A loop tryptophan, with a second tryptophan close by and a leucine-bearing helix alongside, marks the site on the target, a JAB domain-containing protein. All structures and binding effects described here are computed, not measured.

Target sequence: MPQLREYLTPGEERVGFILRSGEIVEVKNVCEKPEEGFEVSGDDLLKHLPEIVGTWHTHPSGSSNLSMEDMAGFLNWPDWEHFIVGQDGVTRYVVSEGDLLVA

Starting design, a 65-residue minibinder: RPKFKLQIFIGEFLRIRNSNLSPEEKRRDIRKLIPEIREYIREDGDDEEQIERLIEILEEYLAQL

Here is the predicted structure of the unmutated complex.
Amino acid sequence: MPQLREYLTPGEERVGFILRSGEIVEVKNVCEKPEEGFEVSGDDLLKHLPEIVGTWHTHPSGSSNLSMEDMAGFLNWPDWEHFIVGQDGVTRYVVSEGDLLVA
Amino acid sequence: RPKFKLQIFIGEFLRIRNSNLSPEEKRRDIRKLIPEIREYIREDGDDEEQIERLIEILEEYLAQL
């Protein structure tokens, strides 16, 4: 998903979905501290839920490495692929049997 | 009474869908989840449309099993 690199902008983490059609959708980051994390509203999640096949979010000041907070969130959404966009590029994570794997 | 974010129920659905359970077991678990969602008390801005939409999604999934 190299096209995700263009979402890496300074300041705040950006977040969104990847739909079954291949469409990349950005949603509002509703996190209290959006420069340090991301949160997706229930409204945005429900709107896209039947079509979501993956998530993406950006680390504007860091790498595409998985944080502990990211891990906890991704383990709650095991059916999807998860992409992190950092200064080093884009890394894809999948949930397998309660673990996160770089794929 | 404890408040539940709607996202907790979405997470439960995704865990059921991604599980190694048989279609019949998935059907049973989804059918248990629906009344729990209907009993959810909306105190933090969740609205009836969100609850109805989630239940609709679960019922569509049941129909596809």

At the start, L6, I10 and F13 of binder helix 1 and L54 and I57 of helix 3 cover the target patch formed by L45, L46 and L49. Binder L14 rests on the tryptophans, target W77 and W80, and binder R17 forms a salt bridge with target D79. Each trial applies swaps to the parent, the best design so far.

In trial 1, F13Y+Q50H+I51G leaves the predicted hold on the target far tighter than the starting design's. On helix 3, binder H50 keeps the glutamine's contact with target L46 and hydrogen bond to D43, and also packs against G42. Binder Y13 lies on target L49 as the phenylalanine does, and position 51 makes no steady contact either way. The pose shifts, moving binder I10 from target L45 to W77 and breaking the salt bridge of binder R17. No single swap can take the credit, and all three carry forward.

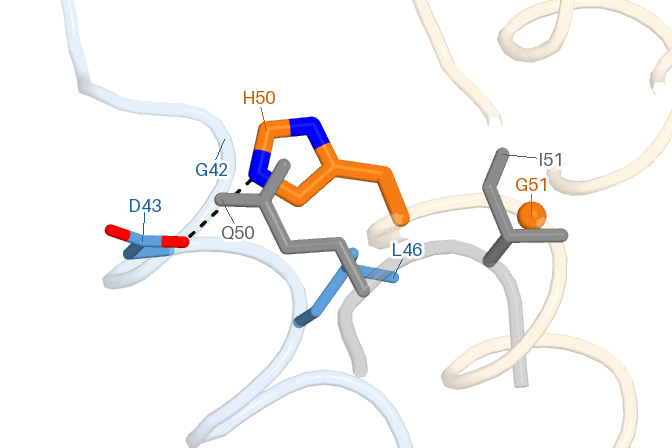
Q50H and I51G near target G42, D43 and L46, with old side chains gray, new ones orange and target residues blue. These views use one predicted model apiece and draw its polar contacts as dashes; only those that persist from model to model count as bonds in the text.

In trial 2, I10L+L14F+I57V is predicted to reduce affinity sharply compared with the parent. There, binder I10 touches target L49 and W77, binder L14 meets both tryptophans and D79, and binder I57 covers target L49 and P50. The variant cannot be placed reliably. Since every swap stays hydrophobic, side-chain shape probably matters at one or more of these positions.

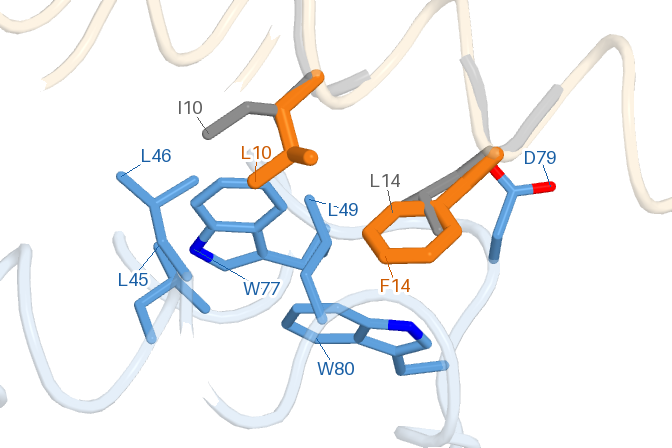
L14F and I10L, overlaid on the parent's pose, near target L49, W77 and W80.

Bearing Y13S+L54N in trial 3, the binder is expected to bind far more weakly. Binder Y13 rests on target L49 in the parent, and binder L54 grazes it. No dependable pose emerges, but small polar side chains are plausibly poor cover for this leucine.

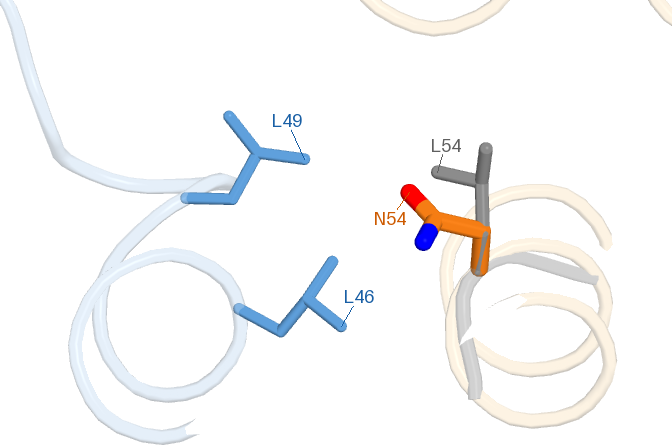
L54N, overlaid on the parent's pose, beside target L46 and L49.

In trial 4, I10W+N18H+H50L leaves the modelled hold far looser, with the binding geometry unresolved. Tryptophan may be too bulky for the place of binder I10 against target L49 and W77, and leucine cannot reproduce the hydrogen bond from binder H50 to target D43. Binder N18 only brushes target D79 in the parent.

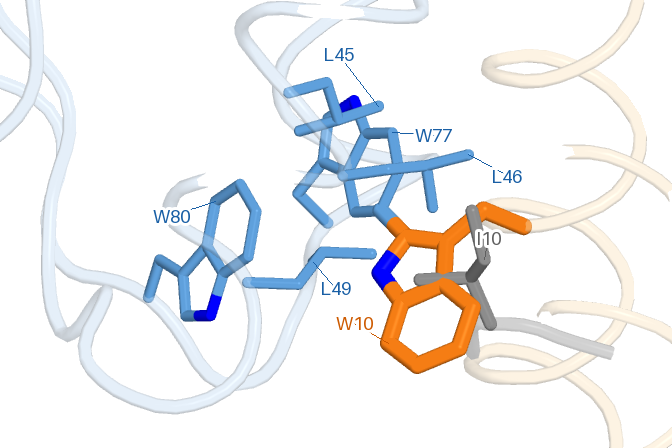
I10W among target L45, L46, L49, W77 and W80.

In trial 5, I10V+L14K+H50K is predicted to reduce affinity greatly. Without a trustworthy pose, the causes are inferred. Valine offers less surface to target L49 and W77, lysine at binder position 14 brings charge to the tryptophans, and lysine at binder position 50 removes the ring that lies on target G42 and L46.

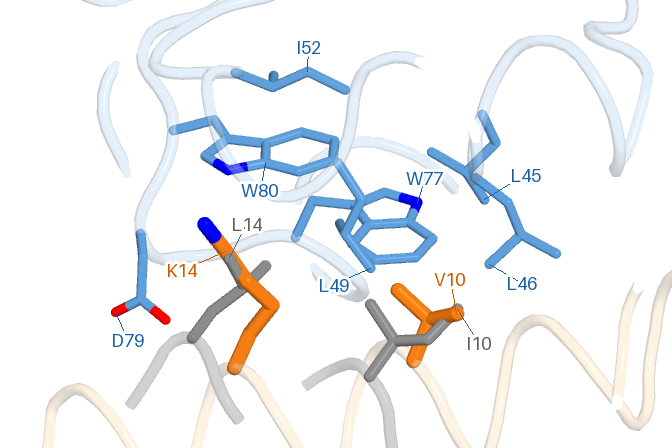
L14K and I10V near target L49, W77, D79 and W80.

With Y13E+R15K+R17K in trial 6, the binder is computed to bind much more weakly, and its placement is uncertain. In the parent, binder R15 skims target D79, while binder R17 hydrogen-bonds to the backbone of target P50 near the like-charged R20. Both lysines preserve charge, so replacing the ring on target L49 with a carboxylate is the likeliest cause, though it is not isolated.

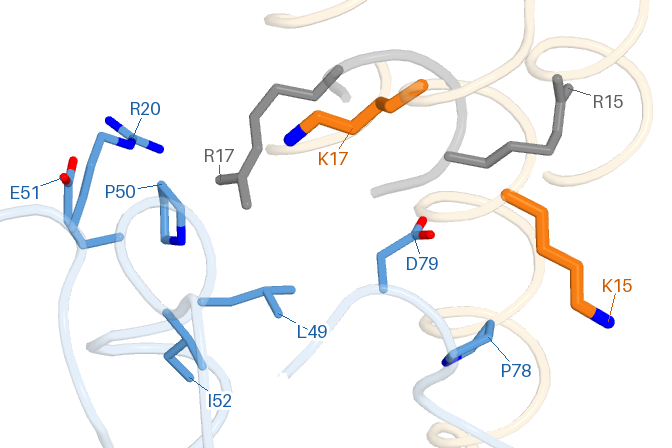
R17K and R15K near target R20, P50, P78 and D79.

In trial 7, Q7Y+L14V leaves the predicted hold about as it is. Binder Y7 gives up the glutamine's hydrogen bond to target N76 but keeps W77 and reaches L45. The shorter binder V14 retains target D79 and W80 while losing W77, and binder I10 gains target L46. Gains and losses may cancel, and the parent is retained.

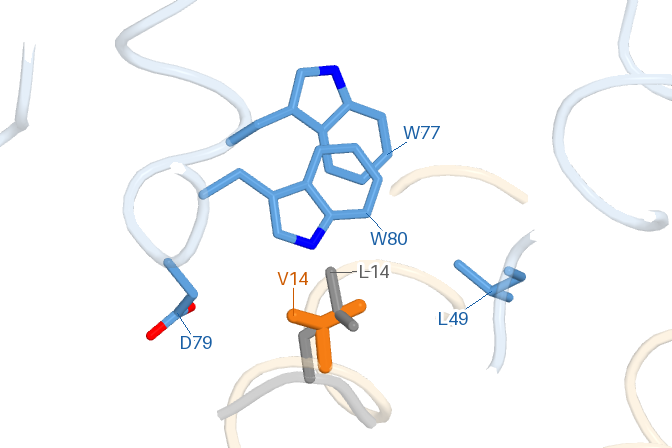
L14V beside target L49, W77, D79 and W80.

In trial 8, G11N+Y13Q+L54A is predicted to lower affinity steeply, and no reliable complex results. Binder G11 and L54 have only glancing contacts in the parent, whereas binder Y13 sits on target L49. As in trial 3, stripping hydrophobic surface from positions 13 and 54 may leave that leucine exposed.

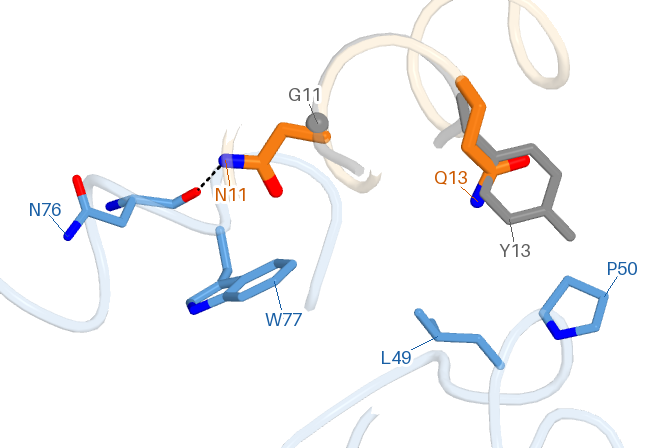
Y13Q and G11N near target L49, P50, N76 and W77.

Bearing P2L+G11Q in trial 9, the binder is expected to bind more strongly. Where glycine scarcely reaches the target, binder Q11 extends from helix 1 to lie on target W77 and hydrogen-bond to the N76 backbone. In the N-terminal loop, binder L2 meets target G42, whereas proline has no steady partner. Binder R1 also gains a salt bridge to target E39, and binder L14 and N18 pack against target L49 and D79, respectively. Either swap may contribute, and both enter the parent.

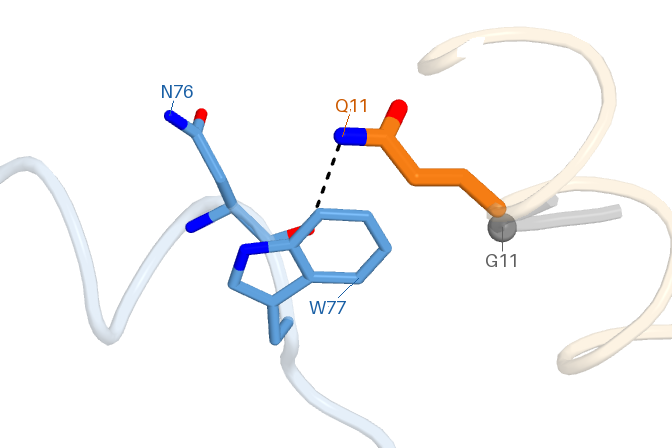
G11Q beside target N76 and W77.

In trial 10, Q11H+L14E+R53F leaves the computed hold far looser. Binder H11 preserves the bond to the target N76 backbone, and binder F53 keeps target L46 while adding K47. Binder E14, however, exchanges the leucine's packing on target L49, W77, D79 and W80 for a hydrogen bond to W80 and a negative charge beside D79. Binder N18 also comes off that aspartate. Lost packing and repulsion at position 14 are the most plausible explanation.

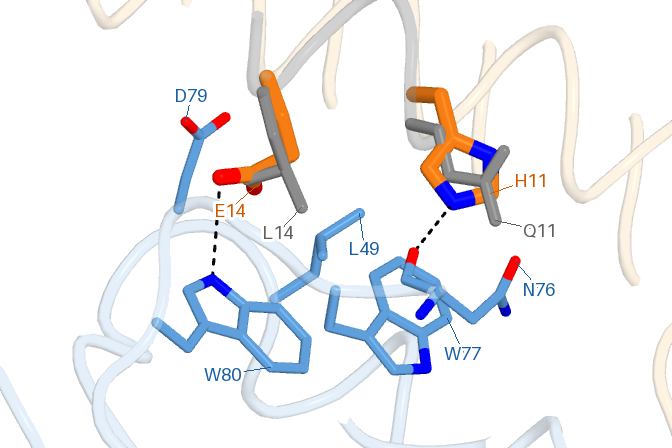
L14E and Q11H near target N76, W77, D79 and W80.

In trial 11, R1L+Q11F+L54F is predicted to reduce affinity. Binder L1 loses the salt bridge to target E39, and binder F11 rests on target P78, giving up W77 and the N76 hydrogen bond. Binder F54 packs more fully than leucine on target L46 and L49, but apparently not enough to offset the losses.

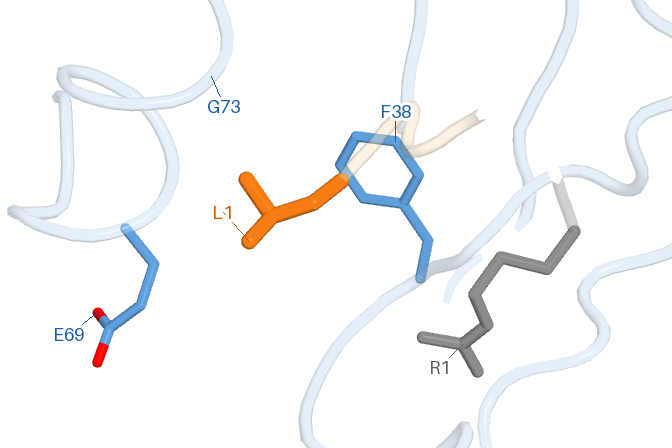
R1L near target F38, E69 and G73, with the parent overlaid on the new pose.

Carrying L2Y+N18A+I57L in trial 12, the binder is modelled as binding far more weakly. Binder Y2 leaves target G42 for a largely hydrophobic group including F38, V40 and W77. Meanwhile, binder A18 loses target D79, binder L57 only grazes target L49 and P50, and binder R17 loses its bond to the target P50 backbone. The new N-terminal contacts may come at the cost of seating the helices.

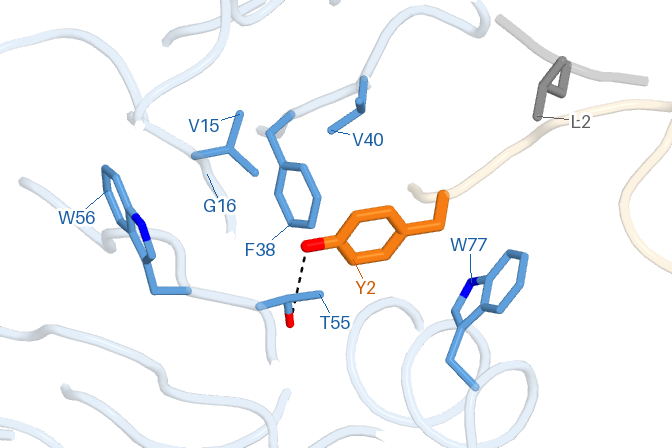
L2Y among target V15, F38, V40, T55 and W77, with the parent overlaid on the new pose.

In trial 13, R1S+I10Y+L54K leaves the predicted hold much looser, with no well-defined pose. Serine cannot keep the salt bridge to target E39, tyrosine may crowd the place of binder I10 against target L49 and W77, and lysine brings charge near target L46 and L49. Their effects cannot be separated here.

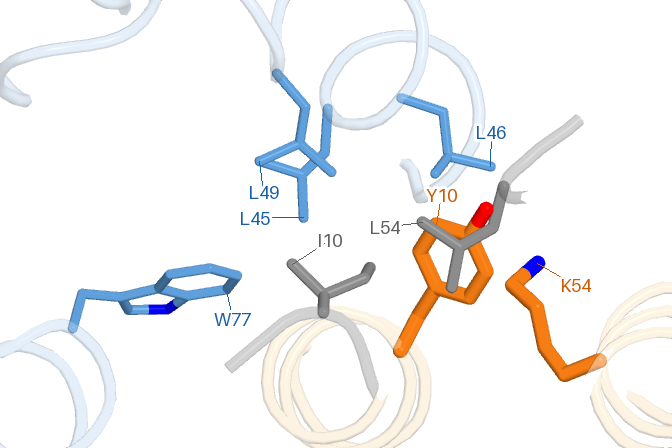
I10Y and L54K near target L45, L46, L49 and W77.

In trial 14, L2I+Q11E is predicted to weaken affinity relative to the parent. Binder I2 moves from target G42 to V40, L45 and W77, adding a backbone hydrogen bond to W77. Binder E11 makes only marginal contact. Unlike glutamine, its carboxylate cannot donate a hydrogen bond to the target N76 backbone, and it may be repelled by target D79.

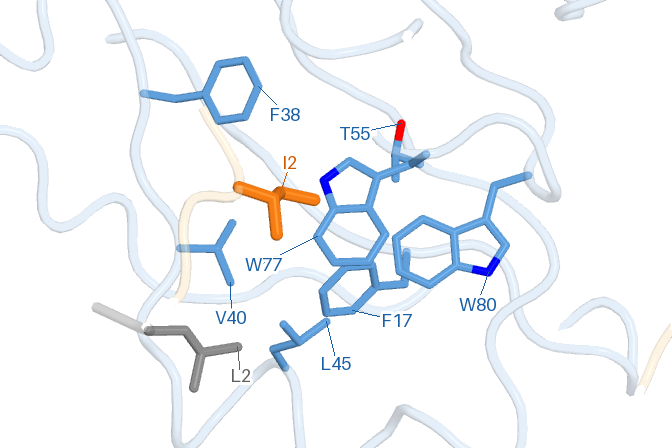
L2I near target V40, L45 and W77, with the parent overlaid on the new pose.

Bearing R1S+Y13W+E49D in trial 15, the binder is expected to bind more strongly. Binder S1 replaces the salt bridge to target E39 with a hydrogen bond and close packing, and binder W13 presents a larger ring to target L49. Binder loop position 49 has no steady contact before or after. Binder L2 gains target L46, binder Q11 packs against target N76, and binder N18 hydrogen-bonds to target D79, though binder L14 loses target L49. The larger ring may help, but its share is unknown. All three swaps carry forward.

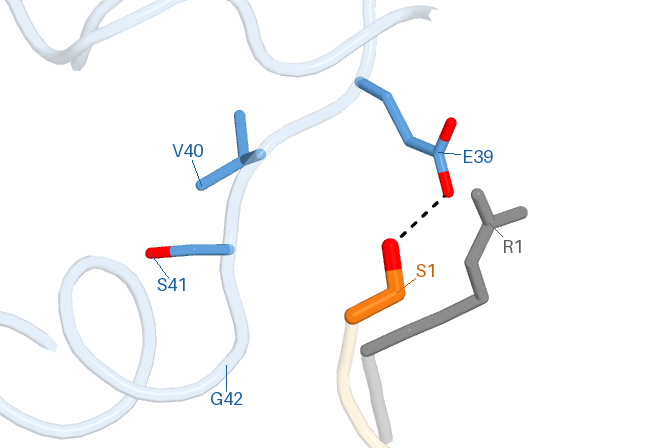
R1S beside target E39, V40, S41 and G42.

In trial 16, Q11G+H50Q+R53Q leaves the modelled hold far looser. Glycine removes the contacts of binder position 11 with target N76 and W77. On helix 3, binder Q50 keeps target D43 and L46 but loses G42, while binder Q53 keeps target L46 but loses the arginine's salt bridge and backbone hydrogen bond to D43. Weakening both helices' polar anchors together probably accounts for the size of the drop.

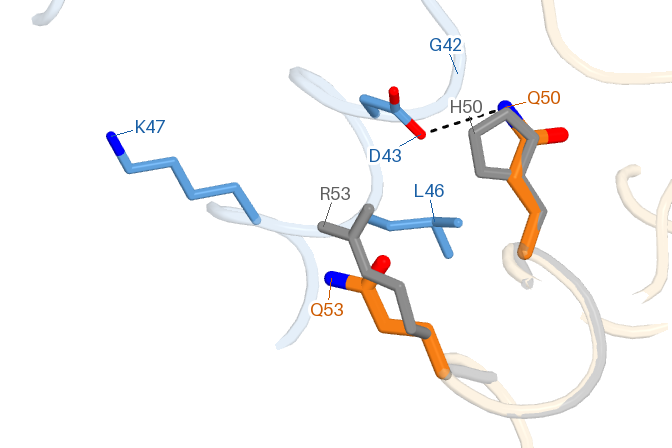
H50Q and R53Q near target G42, D43, L46 and K47.

In trial 17, S1A+L2Y+I57T is predicted to cut affinity severely, and the complex cannot be modelled with confidence. Alanine lacks the hydroxyl that binder S1 can offer target E39, and threonine puts a polar group against target L49 and P50. Tyrosine replaces the leucine on target G42 and L46, but as in trial 12 its effect is confounded with a swap at binder position 57.

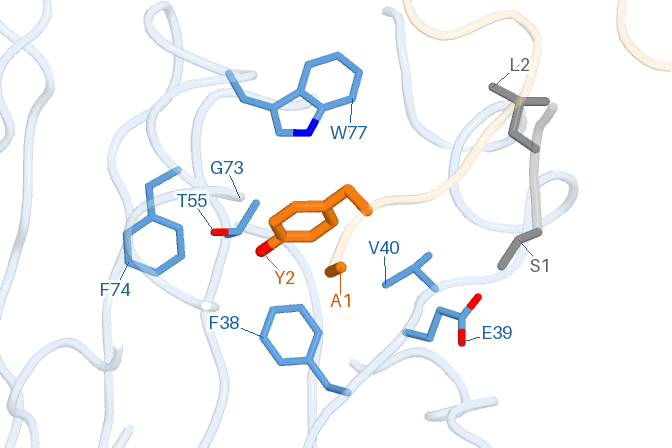
L2Y and S1A, overlaid on the parent's pose, near target F38, E39, V40 and W77.

With I10W+L14I+N18D in trial 18, the binder is computed to bind far more weakly and finds no convincing pose. Tryptophan may again overfill binder position 10, and isoleucine changes the shape presented to target W77 and W80. Aspartate at binder position 18 turns a hydrogen-bond partner of target D79 into a like charge.

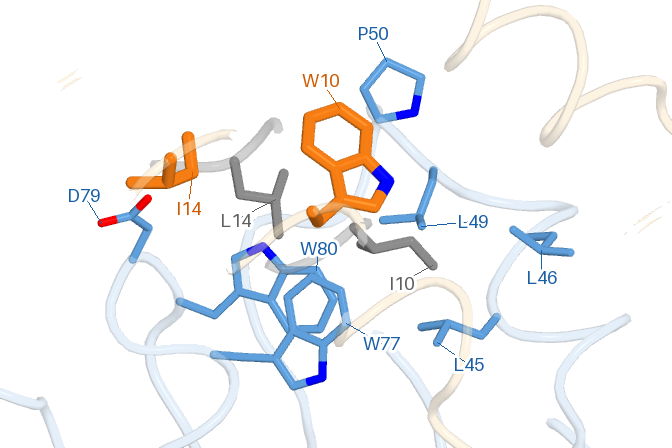
I10W and L14I near target L46, L49, W77 and W80.

In trial 19, L2S+R17L leaves the predicted hold far looser. Binder S2 gives up target G42 and L46 and merely brushes V40, while binder F4 moves onto the vacated surface. Binder L17 avoids the like charge of target R20 but loses the bond to the P50 backbone. The hydrogen bonds from binder S1 to target E39 and from binder R53 to target D43 also disappear, as does the packing of binder I57 on target L49, suggesting a disturbance across the interface.

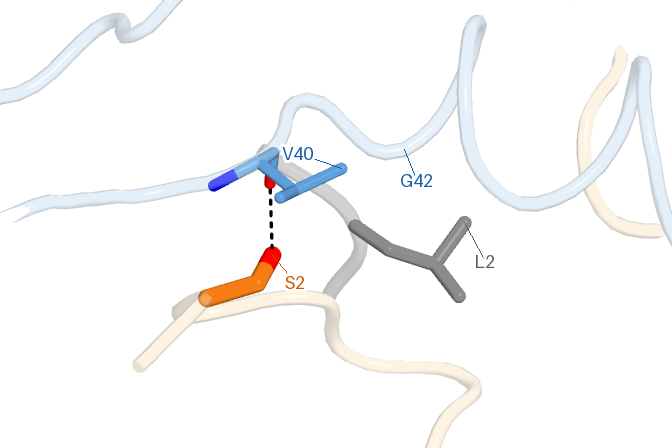
L2S near target V40 and G42, with the parent overlaid on the new pose.

The best design overall comes from trial 15 and differs from the start by R1S+P2L+G11Q+F13W+E49D+Q50H+I51G. It is predicted to bind far more strongly than the starting design, with a confidently modelled interface.

Final sequence: SLKFKLQIFIQEWLRIRNSNLSPEEKRRDIRKLIPEIREYIREDGDDEDHGERLIEILEEYLAQL

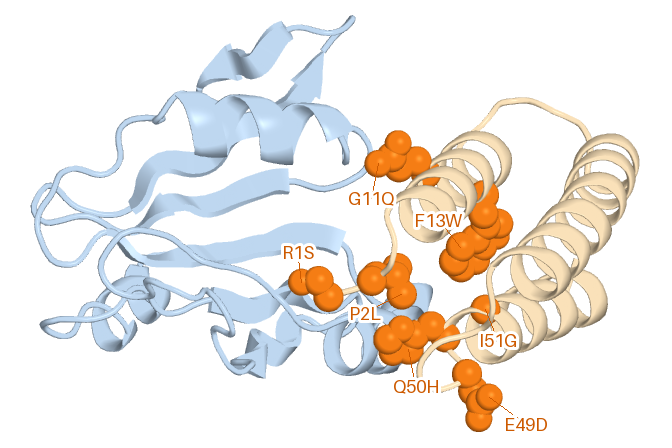
The whole final complex, with the target pale blue, the binder pale orange and side chains that differ from the start as orange spheres.

The predictions favor a closely fitted hydrophobic center over target L49, W77 and W80. On the binder, this means isoleucine at positions 10 and 57, an aromatic ring at 13 and an aliphatic side chain at 14, where leucine serves and valine is tolerated alongside Q7Y. Binder L2 extends this cover to target G42 and L46. Around the center, they favor hydrogen-bond donors on the binder: S1 for target E39, Q11 for the target N76 backbone, R17 for the target P50 backbone, N18 for target D79, and H50 and R53 for target D43.

Because every trial combines swaps, these preferences remain inferences. On that basis, the changes to avoid in the binder are bulky rings at position 10, small polar or charged residues at 13, charge at 14, acidic side chains near target D79, and added hydrophobic contact that costs the surrounding hydrogen bonds.